User: The target is a pyridoxamine 5'-phosphate oxidase family protein from Anaerolineae, possibly a single domain of it. Where does this 81-residue minibinder sit on it?

Target: MGESLTKMRRKDREITNKDWIIALLNRADYGVLATCKDGQVFTVARNFVYDAEKHAVYFHGARQGRTFEQAEAGTKANLNVSEIGEWLLAKRAMNFGVTYKGVVIFGTLSVVDDVAEAKRGLQLLMDKHFPNLRPNADYEAITDNDLKVTAVIRMDIDSWSGKEKKD

Starting binder: SLTYREFKERLFRALRERGHDIAIAFFVLDPFVWQEIRQNVLRDHEESGAGEPLTDEELEEEAYRRVARAYGFKSLEELLR

Structure prediction before any mutation:
């Protein structure tokens, strides 16, 4: 089942190289997180960060709402991250195109209850989006009390794949 | 009524009074979380079978009430003092 979820029809565009996938995840500011409940698909945009040590993705969000409840329930999810490259002109309409890069991740959500892990997840998010700022020098460090007002959600990665169209 | 920016400033002030600081600002009611809350209000209204669409003011007021609960306030009134 997991293999079929990531299998592509155009295998010449498939990217399985870990470093390529990680590079895209590190530079992308947000992705679209998809979950499903009772046959209904839900999507939300989220800032995220990939953690190589845990082979997982961290998000933050409110401690209430559909995404939080689905994370509490341990729901399977999909994260889609895409980049448009160049729009390609041609003389005929059928030959117009676009280059792109994308990563799809299938995984399982959970709420991070461990205080040290949750603070680390938030710190990873800060470091990704504000790489030149330092806690307790440029801003006050994240506290345990801050975890009461923001949730940290982890996606454990079940499988992932990249896709690229160069031309 | 309050704009999203004005409301966020009030929320941040209220959280600061509870001991949360500037680092939390990145994580509190960012535009994506705000978008999700608004979408949930609209969907719940649609599922309720109500005949009339929400006005923008009704949508925002309900979304603010949900924000208050999501960030640990008993009510919107408590958040706004």

Reply: The site spans a hydrophobic patch around target L122, L125 and M126, a polar stretch including E140, N145 and D146, and a basic region around R46 and R66. Binder F26 and F27 cover the first, H20 and D21 meet the second, and E36, N40 and D44 face the third. All structures and binding outcomes here are computed rather than measured.

User: The starting design is our baseline. Does H to F at position 20 make it a tighter or a looser binder?

Reply: Far looser, by prediction. H20, in a binder loop, hydrogen-bonds to target D146 and rests against N145 and V149. Phenylalanine keeps a ring but cannot make that bond, which may be why the variant has no reliable placement.

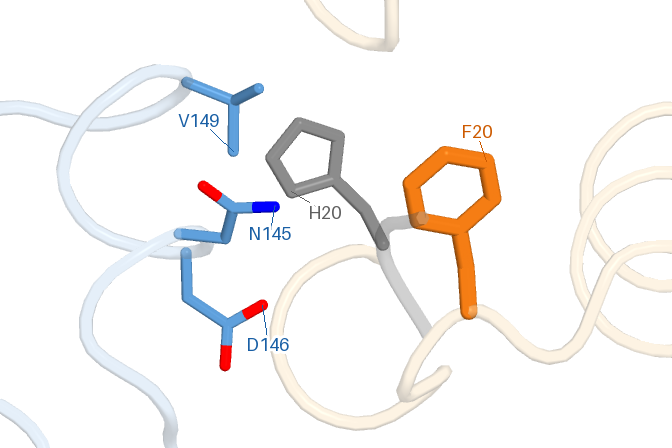
H to F at position 20, with the old side chain gray, the new one orange, and target N145, D146 and V149 blue. Dashes in these pictures mark polar contacts in a single prediction; the discussion ignores those that don't recur across predictions.

User: Is the variant with H to K at position 20 a poorer binder?

Reply: Yes, it is predicted to be much poorer. Lysine could in principle pair with target D146, but no convincing pose emerges. A flexible, charged chain seems a poor replacement for histidine's compact polar ring.

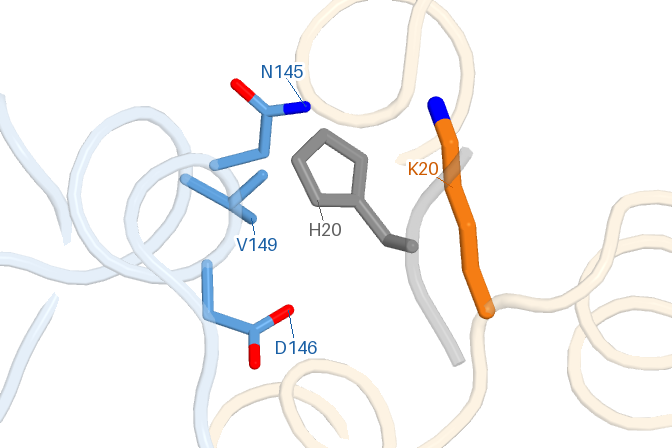
H to K at position 20, beside target N145, D146 and V149.

User: Say whether D to K at position 21 raises binding.

Reply: It doesn't; predicted binding falls. Binder D21, in the same loop, lies against the similarly charged target E140. Reversing the charge might seem helpful, but the variant's pose is uncertain, so contacts cannot explain the loss.

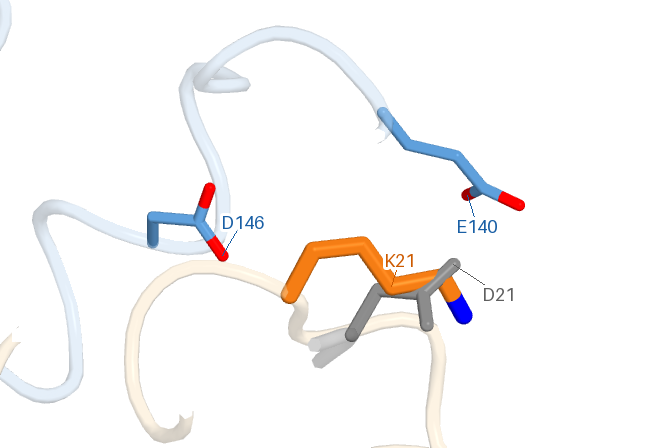
D to K at position 21, near target E140 and D146.

User: Does E to I at position 36 give a stronger binder?

Reply: No, a weaker one in the predictions. From binder helix 3, E36 forms a salt bridge with target R46, hydrogen-bonds to the side chain and backbone of T67, and touches V44. Isoleucine can make none of those polar bonds, a likely reason the variant cannot be placed with confidence.

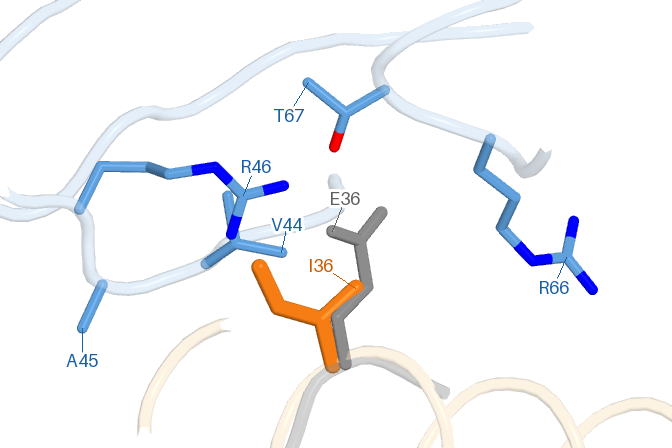
E to I at position 36, overlaid on the earlier pose near target V44, R46 and T67.

User: How does D to S at position 21 fare against the baseline?

Reply: It fares far better in predicted binding and becomes the baseline. Serine still touches target E140 and now makes backbone and side-chain hydrogen bonds to D146. Nearby, binder R16 gains a salt bridge and I22 a backbone hydrogen bond with target E140, while binder H20 bonds to target N145. Binder F26 loses contact with target H129, and binder F27 its backbone bond to target H60. A small, neutral hydroxyl group probably lets the loop settle among acidic residues that repelled aspartate.

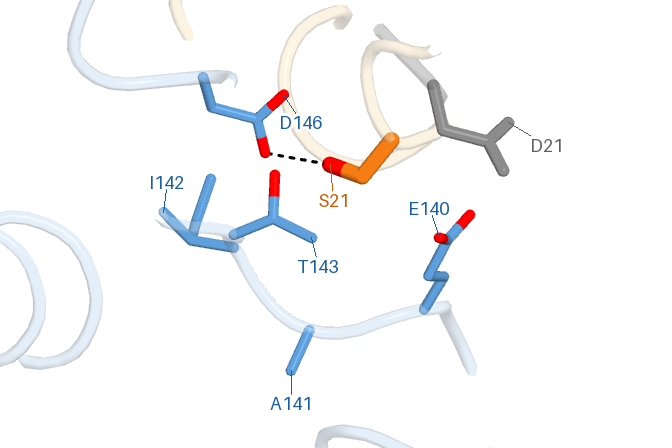
D to S at position 21, with target E140, T143 and D146.

User: With S21 in place, is H to L at position 20 tighter or looser?

Reply: Much looser, as modelled. Binder H20 now hydrogen-bonds to target D146 and to both the backbone and side chain of N145. The leucine variant has no dependable pose, suggesting that hydrophobic bulk cannot replace those bonds.

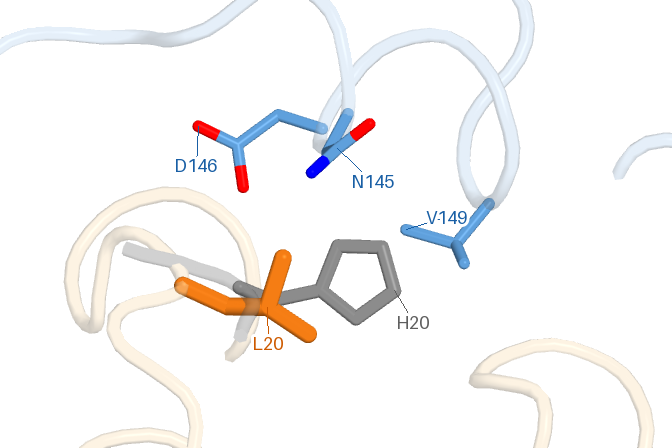
H to L at position 20, beside target N145, D146 and V149.

User: Does E to N at position 36 make a poorer binder?

Reply: Yes, predicted binding is far poorer, and the pose is unresolved. Asparagine is polar but shorter and uncharged, so it presumably cannot reproduce glutamate's links to target R46 and T67.

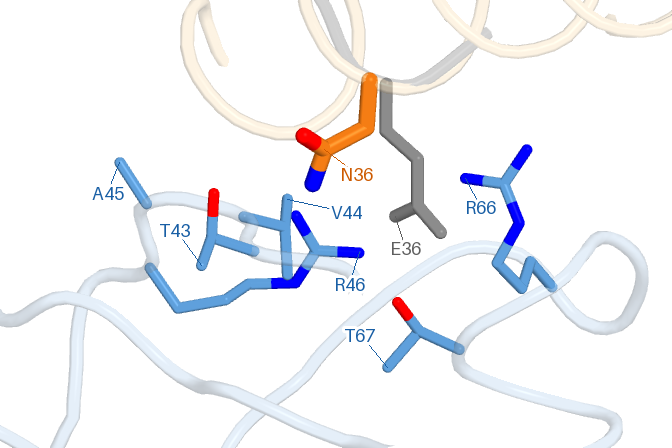
E to N at position 36, overlaid on the earlier pose near target V44, R46 and T67.

User: Say whether H to N at position 20 raises binding.

Reply: It doesn't; computed binding drops sharply. Asparagine keeps hydrogen bonds to target D146 and the N145 backbone, but loses the bond to the N145 side chain and the packing against N145 and V149. Elsewhere, binder N40 loses a hydrogen bond to target R66. Histidine's value appears to lie in combining polar bonds with ring packing.

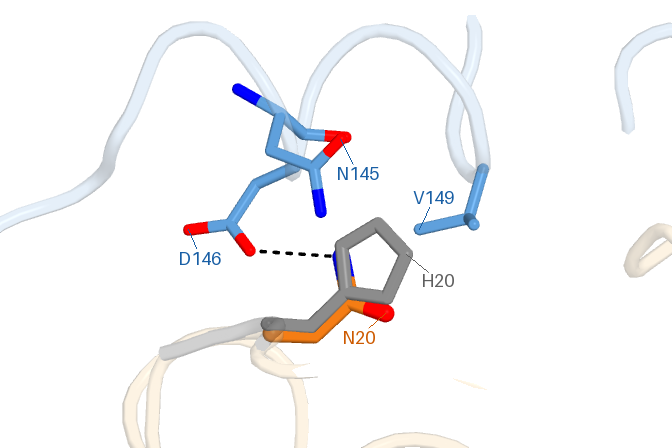
H to N at position 20, beside target N145, D146 and V149.

User: Is the variant with I to N at position 22 a stronger binder?

Reply: Yes, it is predicted to be stronger, and N22 joins S21 in the baseline. On binder helix 2, isoleucine touches target E140 and bonds to it through its own backbone. Asparagine keeps both interactions, adds a hydrogen bond to the E140 backbone and leans against target Y139. These gains plausibly outweigh a lost contact between binder A23 and target I142.

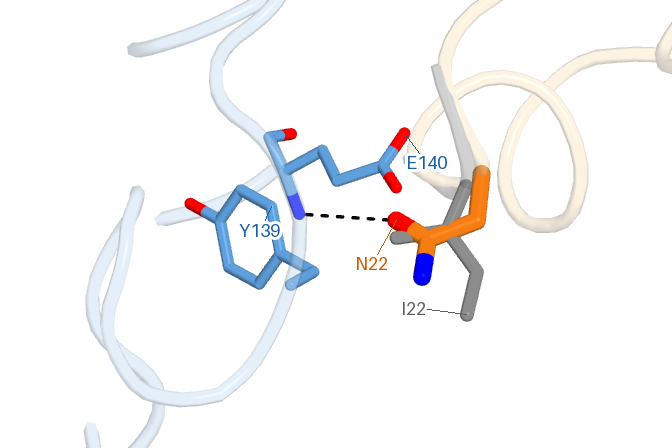
I to N at position 22, with target Y139 and E140.

User: How does R to N at position 18 compare with that baseline?

Reply: It fares about equally in the predictions, so R18 stays. This helix 1 residue bonds to target N145 through its backbone, which either side chain allows. Gains elsewhere, including a hydrogen bond from binder D30 to target N47, bring no clear benefit.

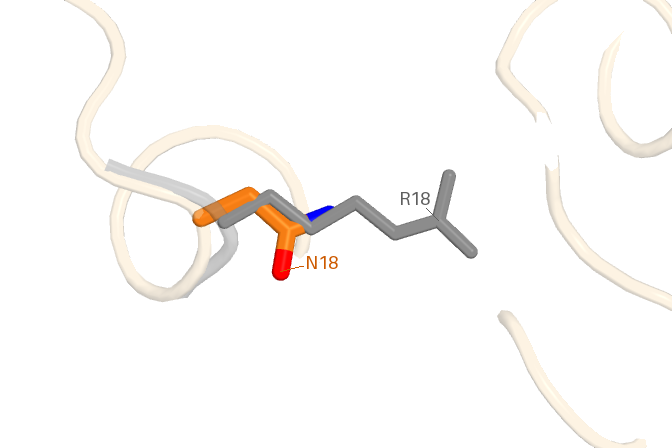
R to N at position 18, with no target residue close enough to draw.

User: Is N to D at position 40 tighter or looser?

Reply: Neither; predicted affinity is about the same, and N40 stays. On binder helix 3, asparagine rests against target R66. Aspartate adds a salt bridge to R66 and a hydrogen bond to its backbone, so the contacts leave the flat result unexplained.

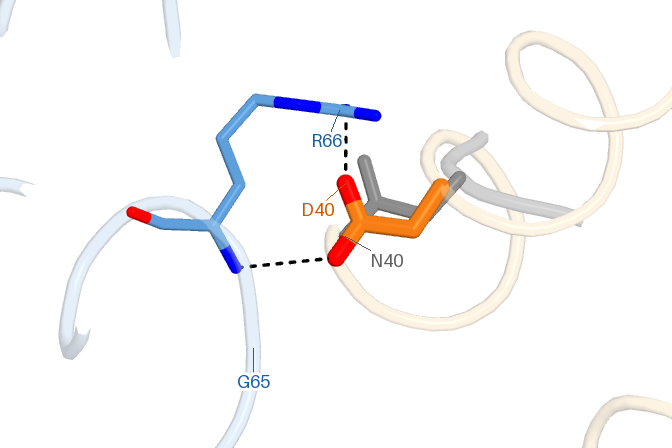
N to D at position 40, with target G65 and R66.

User: On the baseline carrying S21 and N22, does E to I at position 36 give a poorer binder?

Reply: Yes, far poorer by prediction, again without a trustworthy pose. The gains around the binder's loop apparently cannot make up for losing glutamate's bonds to target R46 and T67.

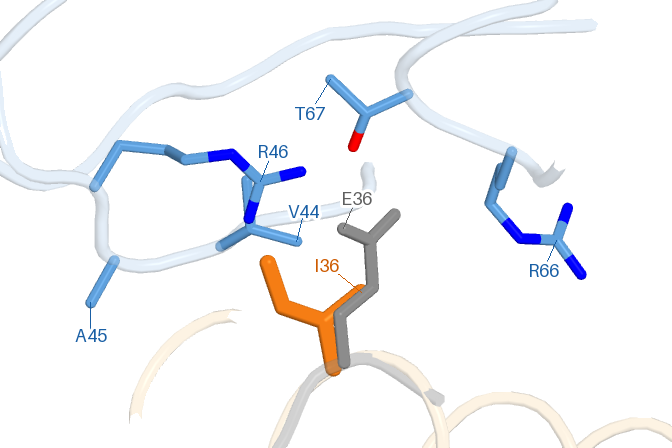
E to I at position 36, overlaid on the earlier pose near target R46, R66 and T67.

User: Say whether A to Y at position 25 raises binding.

Reply: It doesn't; modelled binding is essentially flat, so A25 stays. Neither side chain at this helix 2 position makes lasting contact with the target, which probably explains the tolerance. Binder F26 loses contact with target Y139 at no evident cost.

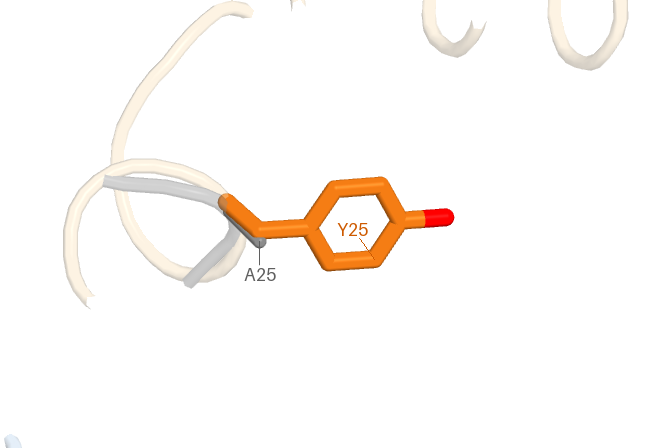
A to Y at position 25, with no target residue close enough to draw.

User: Does E to Y at position 36 give a stronger binder?

Reply: No, it is expected to be far weaker, and its placement is uncertain. Tyrosine can hydrogen-bond, but it is bulky and, like isoleucine and asparagine, has no negative charge to offer target R46. That missing charge may be their shared problem.

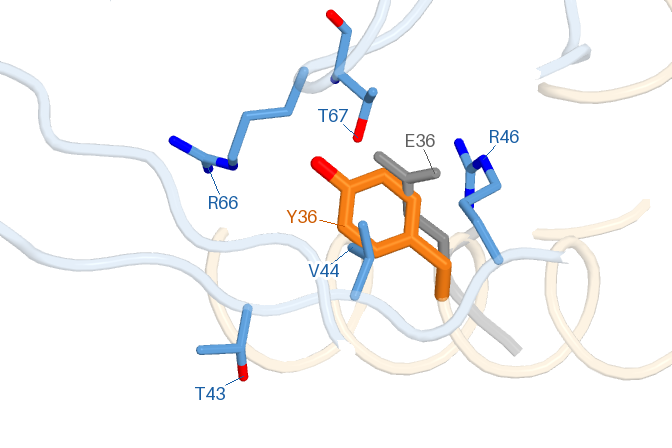
E to Y at position 36, overlaid on the earlier pose near target V44, R46 and T67.

User: How does S to R at position 21 fare?

Reply: Far worse in predicted binding. Arginine gains a salt bridge with target E140 but gives up serine's hydrogen bonds to D146, and binder H20 loses its hydrogen bonds to target N145. Together with the lysine variant, this suggests that a close fit matters more here than an opposite charge.

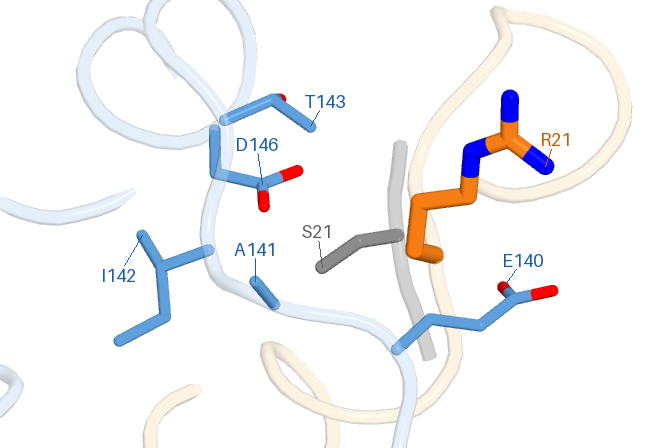
S to R at position 21, with target E140, T143 and D146.

User: Is R to L at position 69 tighter or looser than the baseline?

Reply: Neither; computed affinity roughly matches, and R69 stays. Both side chains only graze target Q64 from binder helix 4, so there is probably little to gain or lose.

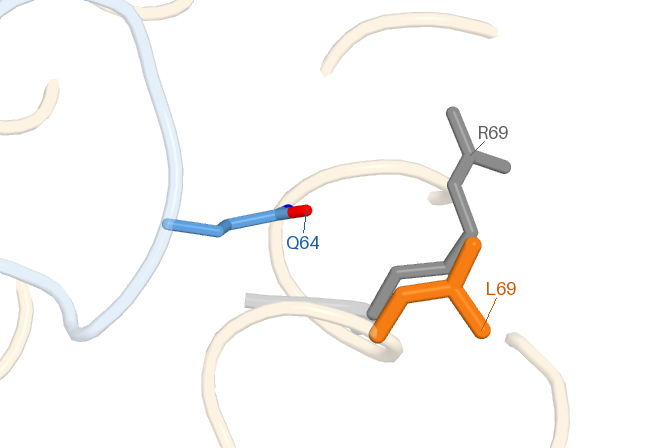
R to L at position 69, near target Q64.

User: Which design is best overall?

Reply: The one with two substitutions, D to S at position 21 and I to N at position 22. It is predicted to bind far better than the start, with a confidently modelled interface.

Final binder: SLTYREFKERLFRALRERGHSNAIAFFVLDPFVWQEIRQNVLRDHEESGAGEPLTDEELEEEAYRRVARAYGFKSLEELLR

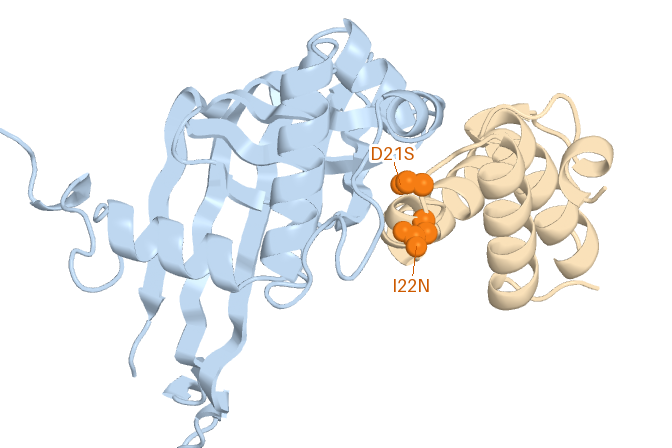
The final complex, with the target pale blue, the binder pale orange, and the side chains that differ from the start as orange spheres.

User: What does this target want from a binder?

Reply: The predictions favor histidine at binder position 20, to both pack and hydrogen-bond around target N145 and D146, and glutamate at position 36, to reach target R46 and T67. They also favor a small, neutral hydrogen-bonding residue at 21, as serine is for target D146, and an amide at 22 for the target's E140 backbone.

Binder F26 and F27 cover the hydrophobic patch, binder F32 lies against target Y30 and R46, and binder D44 pairs with target R66, though no variant tests these positions. The substitutions at binder positions 18, 25, 40 and 69 make little predicted difference. The predictions argue against replacing H20 or E36, and against a charged side chain at position 21, even one that gains a salt bridge.